Student: The target is a CinA C-terminal domain-containing protein from Micrococcales.

Target sequence: MDAVSNALDELPHRIAEEVERADLTVALAESLTCGNLTGNLGKGENTGEWLSGGIVAYLTEIKQSVLGVSEGPVVSARCAEEMAAGAAKLFGADLTVSTTGAGGPGSLEGQPAGTVFIGWSLRGETGHAKHSFDGGPAEILEQTEAAALQQLLELAQKAQ

Starting nanobody, numbered sequentially along the chain: QVQLVESGGGLVQPGGSLRLSCAASGRSLDSPDIELLAWFRQAPGQGLEAVATILRKRDRTYYADSVKGRFTISRDNSKNTLYLQMNSLRAEDTAVYYCAAIENTEVSDVYWGQGTLVTVSS

Co-folded model of the target and the binder:
């Protein structure tokens, strides 16, 4: 198995250690990753103490009504940031990560397959990272999951 | 499917109290597929705001900062009903209040009530 598969197995345990150290609660807002990100994160220890939950907001209507996403493209930095902020309010979570993008095999909203935005919110501050992943749909999803877990870890390490 | 019907809204003076109810039918609010129950509100000209949440996981509750200490979310599974106790009401609490149930299966489904109006005015 490659580095992506190793990250999916290893990062949830490291995240659990860091979020407990920093006394953070965590939630997720997923579009293209279909709940797999929340499932992978659930491999960590003591999730009952820190993992508030996750929402799979496939439909634009759900993004808008529940997460407060404004009208406009969903393959975008704005959508990713708004999804993360909305999840933070919905779950009462200190740290959230969101995933939205073109999972392939074709383009979405004029964006090539593999165009992914990972949004985040940490104690009211928001941001995003844009990625261009290679491969077919399965590879794009795994890379997205690994990148989102890496983002969670880095944010938890920086929180004090 | 779950159907949600809110009641208990009305006109109240600042500092007063109201208790909102959200009666569910078609499915139990205690169903394992329901990840969370929440009250949202929408003030005139504003978007929806989640004000109180009760998570299935250990029945943990969360509140928006603007209502913390004044509002209490609870449920009574024997009556299949979600409640919002609102104390020390302020003018800025004026809104239409909606209950929601969020189901966590492969994709999240959200069930909304029709809303109940709360007006806080002297």
């Amino acid at each position: 198995m490659d580095a992506v598969s190793n990250a999916l197995d290893e990062l949830p345990h490291r995240i659990a250690e860091e979020v407990e150290r920093a006394d953070l609660t965590v939630a997720l807002a997923e579009s293209l990753t279909c709940g797999n990100l929340t499932g992978n994160l659930g491999k960590g220890e003591n999730t009952g103490e820190w993992l508030s939950g996750g929402i799979v907001a496939y439909l634009t209507e759900i993004k808008q009504s529940v997460l407060g996403v404004s009208e406009g493209p969903v393959v975008s930095a704005r959508c990713a940031e708004e999804m993360a902020a909305g999840a933070a309010k919905l779950f009462g979570a200190d740290l959230t990560v969101s995933t939205t993008g073109a999972g392939g095999p074709g383009s979405l909203e004029g964006q090539p397959a593999g165009t992914v935005f990972i949004g985040w919110s940490l104690r009211g501050e928001t941001g995003h990272a844009k990625h261009s992943f290679d491969g077919g749909p399965a590879e794009i999803l795994e890379q997205t999951e690994a990148a989102a877990l890496q983002q969670l870890l880095e944010l938890a390490q920086k929180a004090q | 499917q779950v159907q949600l019907v809110e009641s208990g809204g009305g006109l109240v003076q600042p500092g007063g109290s109201l208790r909102l109810s959200c009666a569910a039918s078609g499915r139990s609010l205690d169903s394992p597929d329901i990840e969370l129950l929440a009250w949202f509100r929408q003030a005139p000209g504003q978007g929806l705001e989640a004000v109180a949440t009760i998570l299935r996981k250990r029945d943990r509750t969360y509140y928006a900062d603007s209502v913390k200490g004044r509002f209490t979310i609870s449920r009574d599974n024997s009556k299949n009903t979600l409640y919002l106790q609102m104390n020390s009401l302020r003018a800025e609490d004026t809104a239409v209040y909606y209950c929601a149930a969020i189901e966590n299966t492969e994709v999240s489904d959200v069930y909304w009530g029709q809303g109940t109006l709360v007006t806080v005015s002297s």

Tutor: All structures and effects discussed here come from computation, not from experiment.

Student: Does predicted binding rise after the nanobody mutations E35I and R58G?

Tutor: Yes, it rises, and this candidate becomes the running best. The starting design has no reliable placement on the target, but now Ile35 in CDR1 rests against the target's Phe91. An aromatic ring plausibly suits a hydrocarbon neighbour better than a charged glutamate. Gly58 in CDR2 makes no lasting contact, though the mutations arrive together and neither can take sole credit.

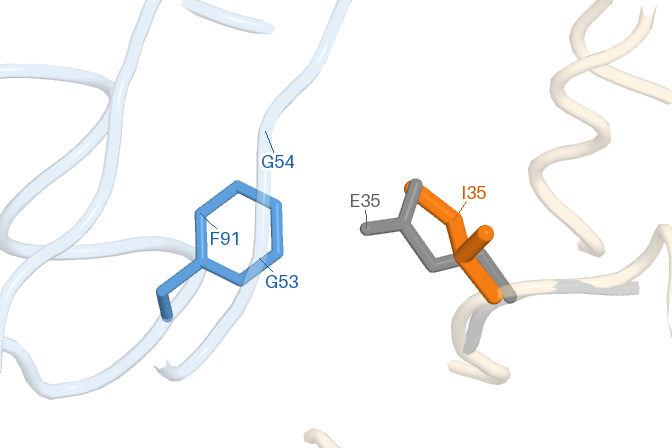
E35I near the target's Gly53, Gly54 and Phe91, with the old side chain gray, the new one orange and target residues blue. In every panel, a dashed line is a polar contact in that particular model; the text goes by what most predictions agree on, which may be fewer bonds.

Student: D109F: keep or toss, binding-wise?

Tutor: Keep; predicted binding improves greatly, so it joins the running best. Asp109 in CDR3 has no steady partner, while phenylalanine brushes the target's Leu59 and Ile62. Removing a charge beside these nonpolar residues may help, since such light contact hardly explains so large a gain.

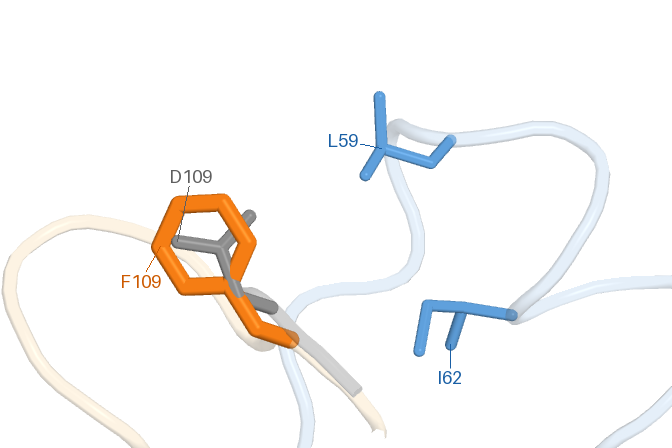
D109F with the target's Leu59 and Ile62.

Student: What would you expect V107I to do to binding strength, if anything?

Tutor: Probably strengthen it, and it is carried forward too. Val107 in CDR3 leans on the target's Val56, and isoleucine, a carbon larger, also reaches Tyr58 and Leu59, apparently covering that hydrophobic patch better. Elsewhere, the binder's Phe109 settles against target Leu59, while the binder's Ile102 parts from target Leu90.

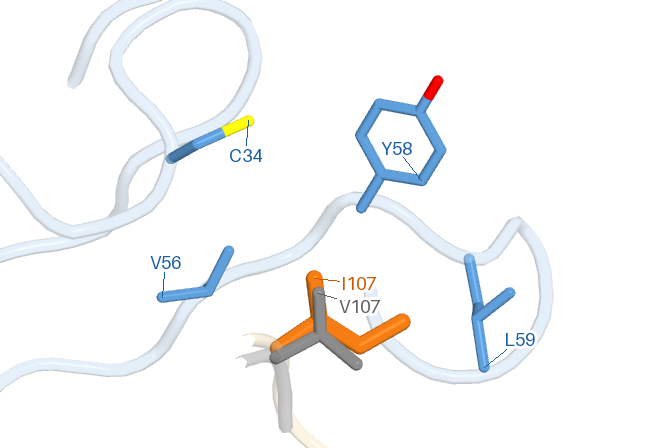
V107I with the target's Cys34, Val56, Tyr58 and Leu59.

Student: Give a verdict on E106D: tighter, looser, or the same binding?

Tutor: Looser, by prediction, so the running best stands. Aspartate keeps the negative charge on a shorter side chain, and both versions of this CDR3 residue only graze the target's Cys34 and Val56. The contacts do not explain the decline.

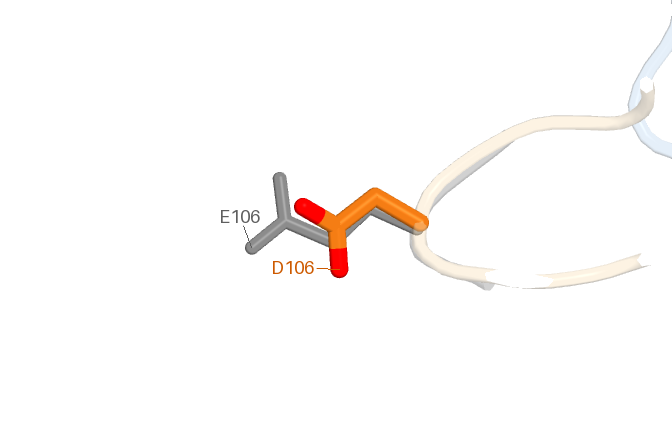
E106D, with no target residue near enough to be drawn.

Student: How's binding affected by L55G with F109L?

Tutor: Very negatively, in the model, and both are dropped. The candidate has no dependable bound arrangement. In the running best, Leu55 in CDR2 lies against the target's Ser52 and Phe91, and Phe109 against target Leu59. Glycine removes the first side chain, and leucine replaces the second's flat ring with a smaller branched group. Either change could cost nonpolar packing.

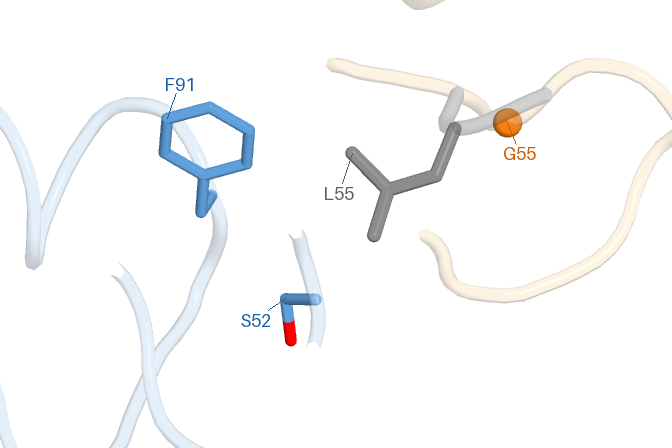
L55G, overlaid on the earlier design's pose, with the target's Ser52 and Phe91.

Student: Would S108Y likely compromise the binder's hold on the target?

Tutor: Yes, it is predicted to do so severely, and serine stays. Ser108 in CDR3 nestles among the target's Ile55, Val56 and Ile62. It pairs backbone to backbone with Val56, a strand residue, and its hydroxyl also hydrogen bonds to that backbone. With tyrosine, no convincing complex emerges, perhaps because the ring cannot fit where the chains run so close.

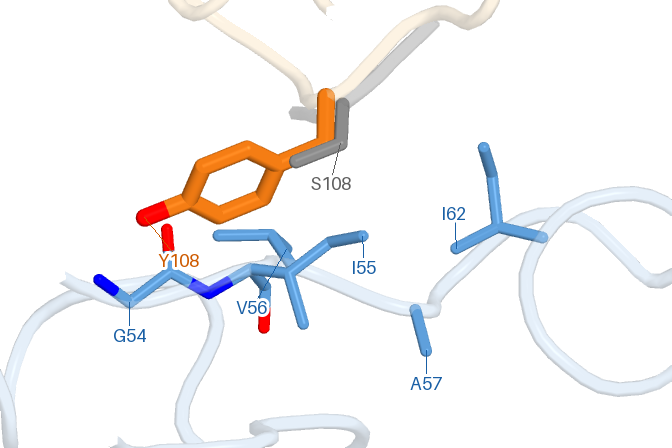
S108Y, overlaid on the earlier design's pose, with the target's Ile55, Val56 and Ile62.

Student: Determine whether binding rises after L36I and F109L.

Tutor: No, predicted binding falls steeply, and the pair is discarded. Leu36 in CDR1 normally sits against the target's helical Leu90 and Phe91, and Phe109 against target Leu59, but this candidate cannot be placed reliably. Isoleucine branches nearer the backbone and may fit that helix less well. F109L appears in both this candidate and an earlier poor one, but each has a companion mutation, so its share is unclear.

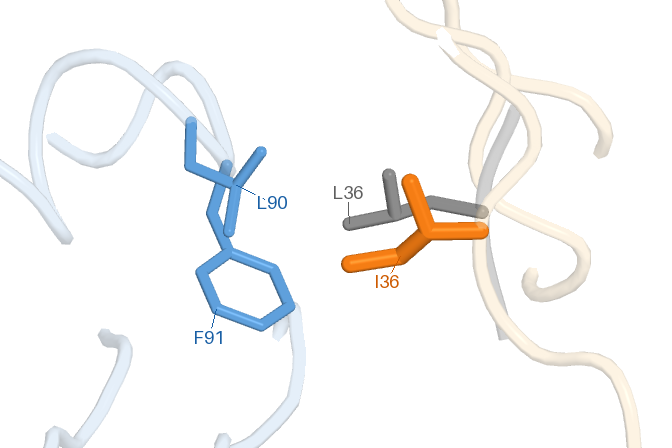
L36I with the target's Leu90 and Phe91.

Student: Y62R with N104T: keep or toss?

Tutor: Toss; computed binding is far worse, and the binder's position becomes uncertain. Beforehand, Tyr62 in CDR2 covers the target's loop residue Gly92, and Asn104 in CDR3 hydrogen bonds to the backbone of target Gly54. A flexible, charged arginine may be a poor substitute for a ring over glycine, and threonine may be too short to make the bond. The effects cannot be separated here.

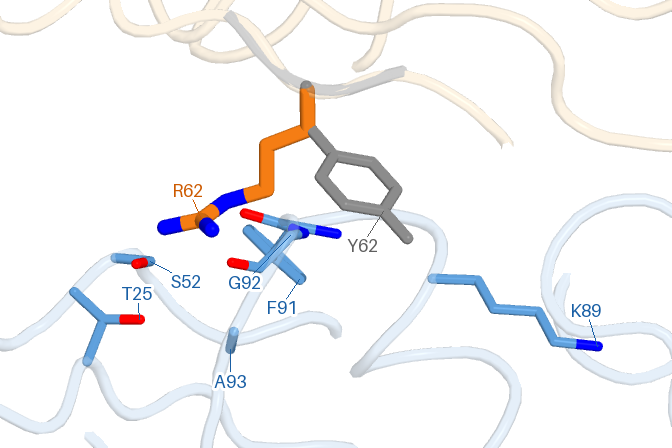
Y62R, overlaid on the earlier design's pose, with the target's Phe91, Gly92 and Ala93.

Student: What should I expect K57S and F109H to do to binding?

Tutor: Probably weaken it, so neither is kept. Lys57 in CDR2 hydrogen bonds to the backbone of the target's Leu51, whereas the much shorter serine finds no steady partner. His109, more polar than phenylalanine, only skims target Leu59 and Ile62. The binder's Leu55 also loses target Ser52, although its Ile102 regains target Leu90. Either mutation could account for the decline.

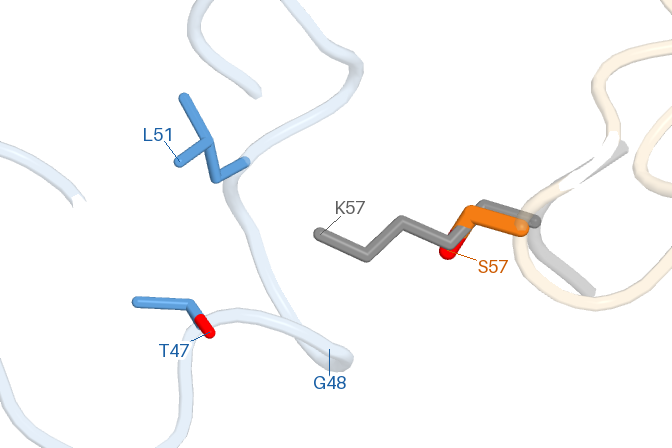
K57S with the target's Thr47, Gly48 and Leu51.

Student: Your verdict on R60L plus S108D: tighter, looser, or the same?

Tutor: Much looser in the prediction, with no trustworthy placement, so the running best is unchanged. Arg60 in CDR2 has only glancing contact with the target's Thr25 and Glu49, while Ser108 is closely bonded to target Val56. Aspartate would press a charge against nonpolar side chains, which makes it my suspect, but R60L may contribute.

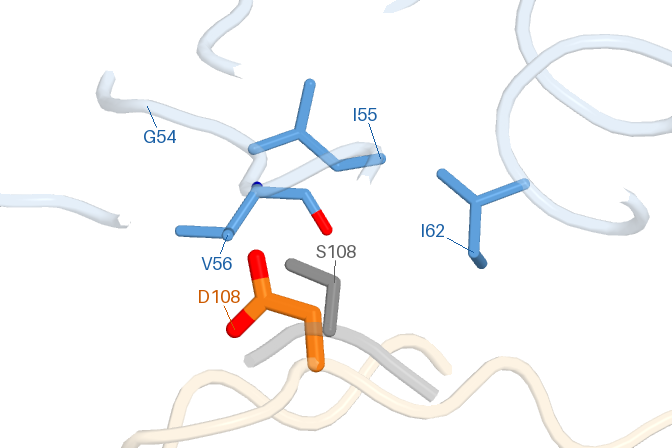
S108D, overlaid on the earlier design's pose, with the target's Gly54, Ile55, Val56 and Ile62.

Student: How's binding affected by N104F?

Tutor: Negatively, by a wide predicted margin, and asparagine remains. The model no longer settles on a bound arrangement. A phenylalanine side chain cannot make Asn104's hydrogen bond to the backbone of the target's Gly54, and it is much bulkier. Since this mutation comes alone, it suggests that the amide's particular reach and polarity matter here.

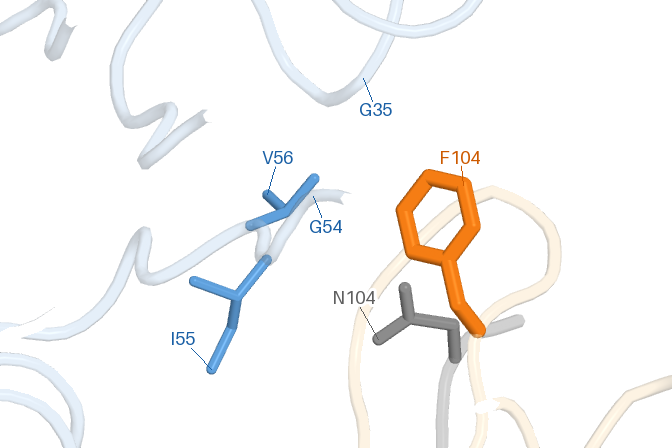
N104F with the target's Gly35, Gly54, Ile55 and Val56.

Student: Would V110K likely compromise the hold on the target?

Tutor: Yes, a large loss is expected, and it is rejected. Val110 in CDR3 tucks against the target's helical Glu61, Ile62 and Val66, while the lysine candidate has no reliable placement. One might hope for a salt bridge to Glu61, but the rest of that patch is nonpolar and probably accommodates a long, charged side chain poorly.

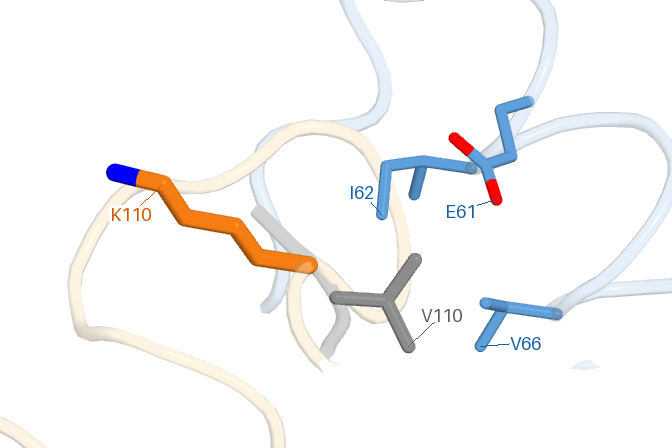
V110K, overlaid on the earlier design's pose, with the target's Glu61, Ile62 and Val66.

Student: Determine whether binding rises after I35Y and K57R.

Tutor: No, modelled binding falls sharply, and neither goes forward. With no credible complex, I can only reason from the earlier contacts: Ile35 on the target's Phe91, and Lys57 bonded to the backbone of target Leu51. Tyrosine may crowd the first site, while arginine keeps the charge but alters the hydrogen bonding geometry at the second. Either could be responsible.

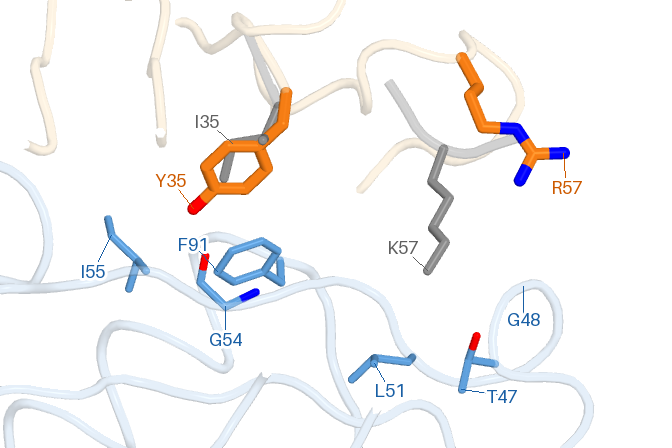
I35Y and K57R, overlaid on the earlier design's pose, with target residues including Leu51 and Phe91.

Student: S108G: keep or toss, binding-wise?

Tutor: Toss; predicted binding worsens greatly, and the binder has no clear position. Glycine could in principle retain the backbone pairing with the target's Val56, but it gives up serine's hydroxyl and side-chain packing and makes the loop more flexible. Taken with the tyrosine result, this suggests that the site needs both small size and a hydrogen bonding group.

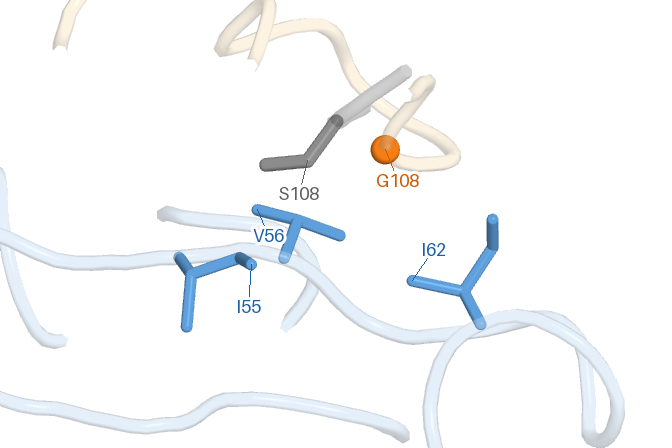
S108G with the target's Ile55, Val56 and Ile62.

Student: What would you expect I107Y to do to binding, if anything?

Tutor: Probably weaken it a great deal, so isoleucine stays. Tyr107 still meets the target's Val56 and Tyr58, but exchanges Leu59 for Cys34. Its neighbours in the binder lose contacts too: Ser108 with target Ile62, Phe109 with target Leu59, and Val110 with target Glu61. The binder's Thr53 gains packing against target Leu90, evidently too little to compensate. The larger ring seems to unseat this stretch of CDR3.

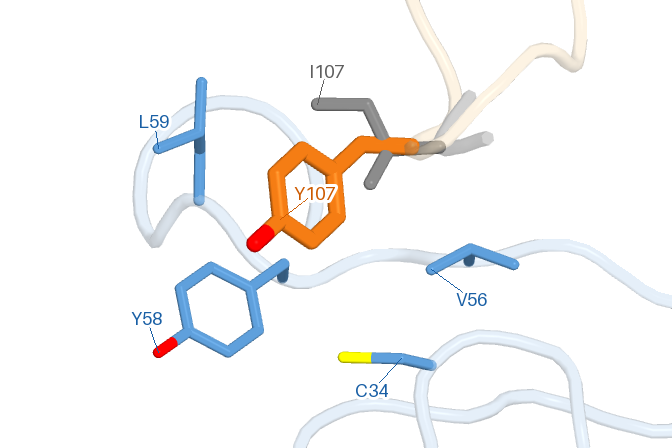
I107Y with the target's Cys34, Val56, Tyr58 and Leu59.

Student: Give a verdict on I34E with I107P: tighter, looser, or the same?

Tutor: Far looser, as computed, and both are set aside. No dependable complex results. Ile34 in CDR1 has no regular target contact, whereas Ile107 spans the target's Val56, Tyr58 and Leu59. Proline would shorten that reach and constrain the backbone beside the binder's Ser108. Glu34 might also disturb its own loop, so the cause remains open.

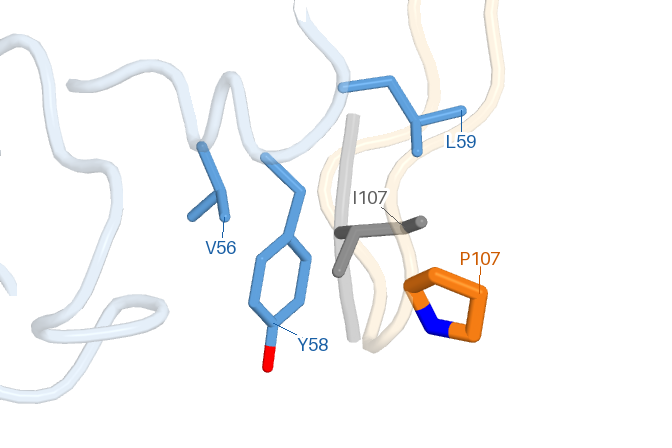
I107P with the target's Val56, Tyr58 and Leu59.

Student: How's binding affected by R60Y and Y62R?

Tutor: Very negatively, according to the prediction, and the running best stands. The candidate's placement is uncertain. Arg60 only brushes the target's Thr25 and Glu49, while Tyr62 lies on target Gly92, and swapping them preserves CDR2's composition but moves the ring. Both candidates with Y62R fare badly, which hints that the ring belongs at 62, though neither isolates that mutation.

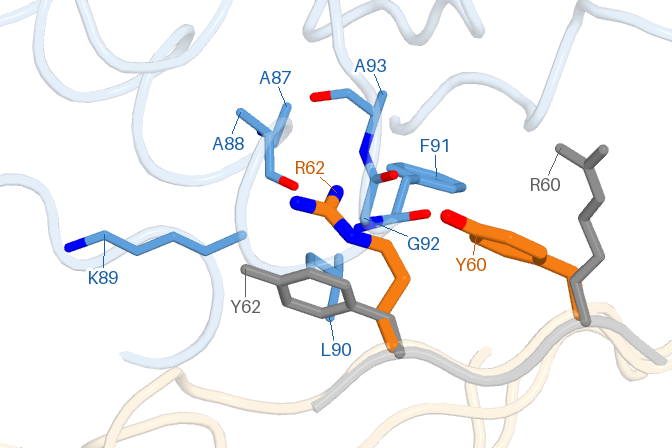
Y62R and R60Y, overlaid on the earlier design's pose, with the target's Ala87 through Ala93.

Student: Which design ranks best overall?

Tutor: The one carrying E35I, R58G, V107I and D109F. Its predicted binding is far better than the start's, and its interface is modelled with confidence.

Its sequence: QVQLVESGGGLVQPGGSLRLSCAASGRSLDSPDIILLAWFRQAPGQGLEAVATILRKGDRTYYADSVKGRFTISRDNSKNTLYLQMNSLRAEDTAVYYCAAIENTEISFVYWGQGTLVTVSS

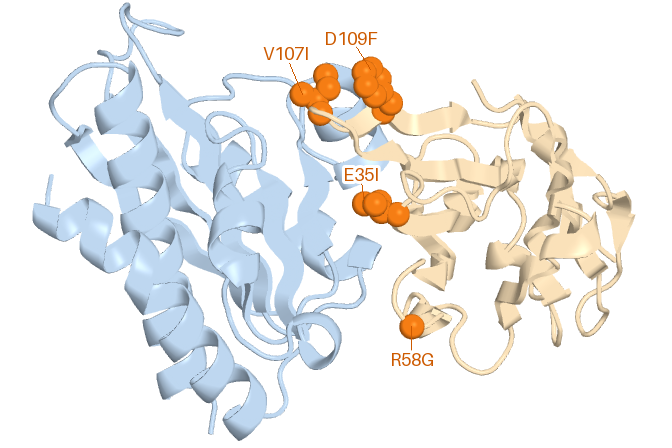
The whole final complex, with the target pale blue, the binder pale orange and side chains that differ from the start as orange spheres.

Student: What does this target want from a binder?

Tutor: The predictions favor a CDR3 fitted closely along the target strand from Gly54 to Val56, with the binder's compact, polar Asn104 and Ser108 hydrogen bonding to its backbone. Around them they favor well-sized hydrophobic side chains: Ile107 on target Val56, Tyr58 and Leu59, Phe109 on target Leu59, and Val110 on target Glu61, Ile62 and Val66.

That helix also meets binder residues that these candidates leave unvaried. Ile102 and the framework's Phe40 and Trp112 gather around target Val66, Trp112 hydrogen bonds to target Glu61, and Leu48 rests on target Ser65.

A second patch, around the target's Leu90 and Phe91, takes the binder's aliphatic Ile35, Leu36 and Leu55. Beside it, Tyr62 covers target Gly92, while Thr53 and Lys57 bond to the target backbone at Leu90 and Leu51 respectively. Preferences here are less certain, since the mutations all come in pairs.

The predictions argue against charge at binder positions 109 and 110, bulky rings at 104, 107 and 108, and glycine at 108. They also prefer glutamate to aspartate at 106, so even a conservative change at a lightly touching position calls for care.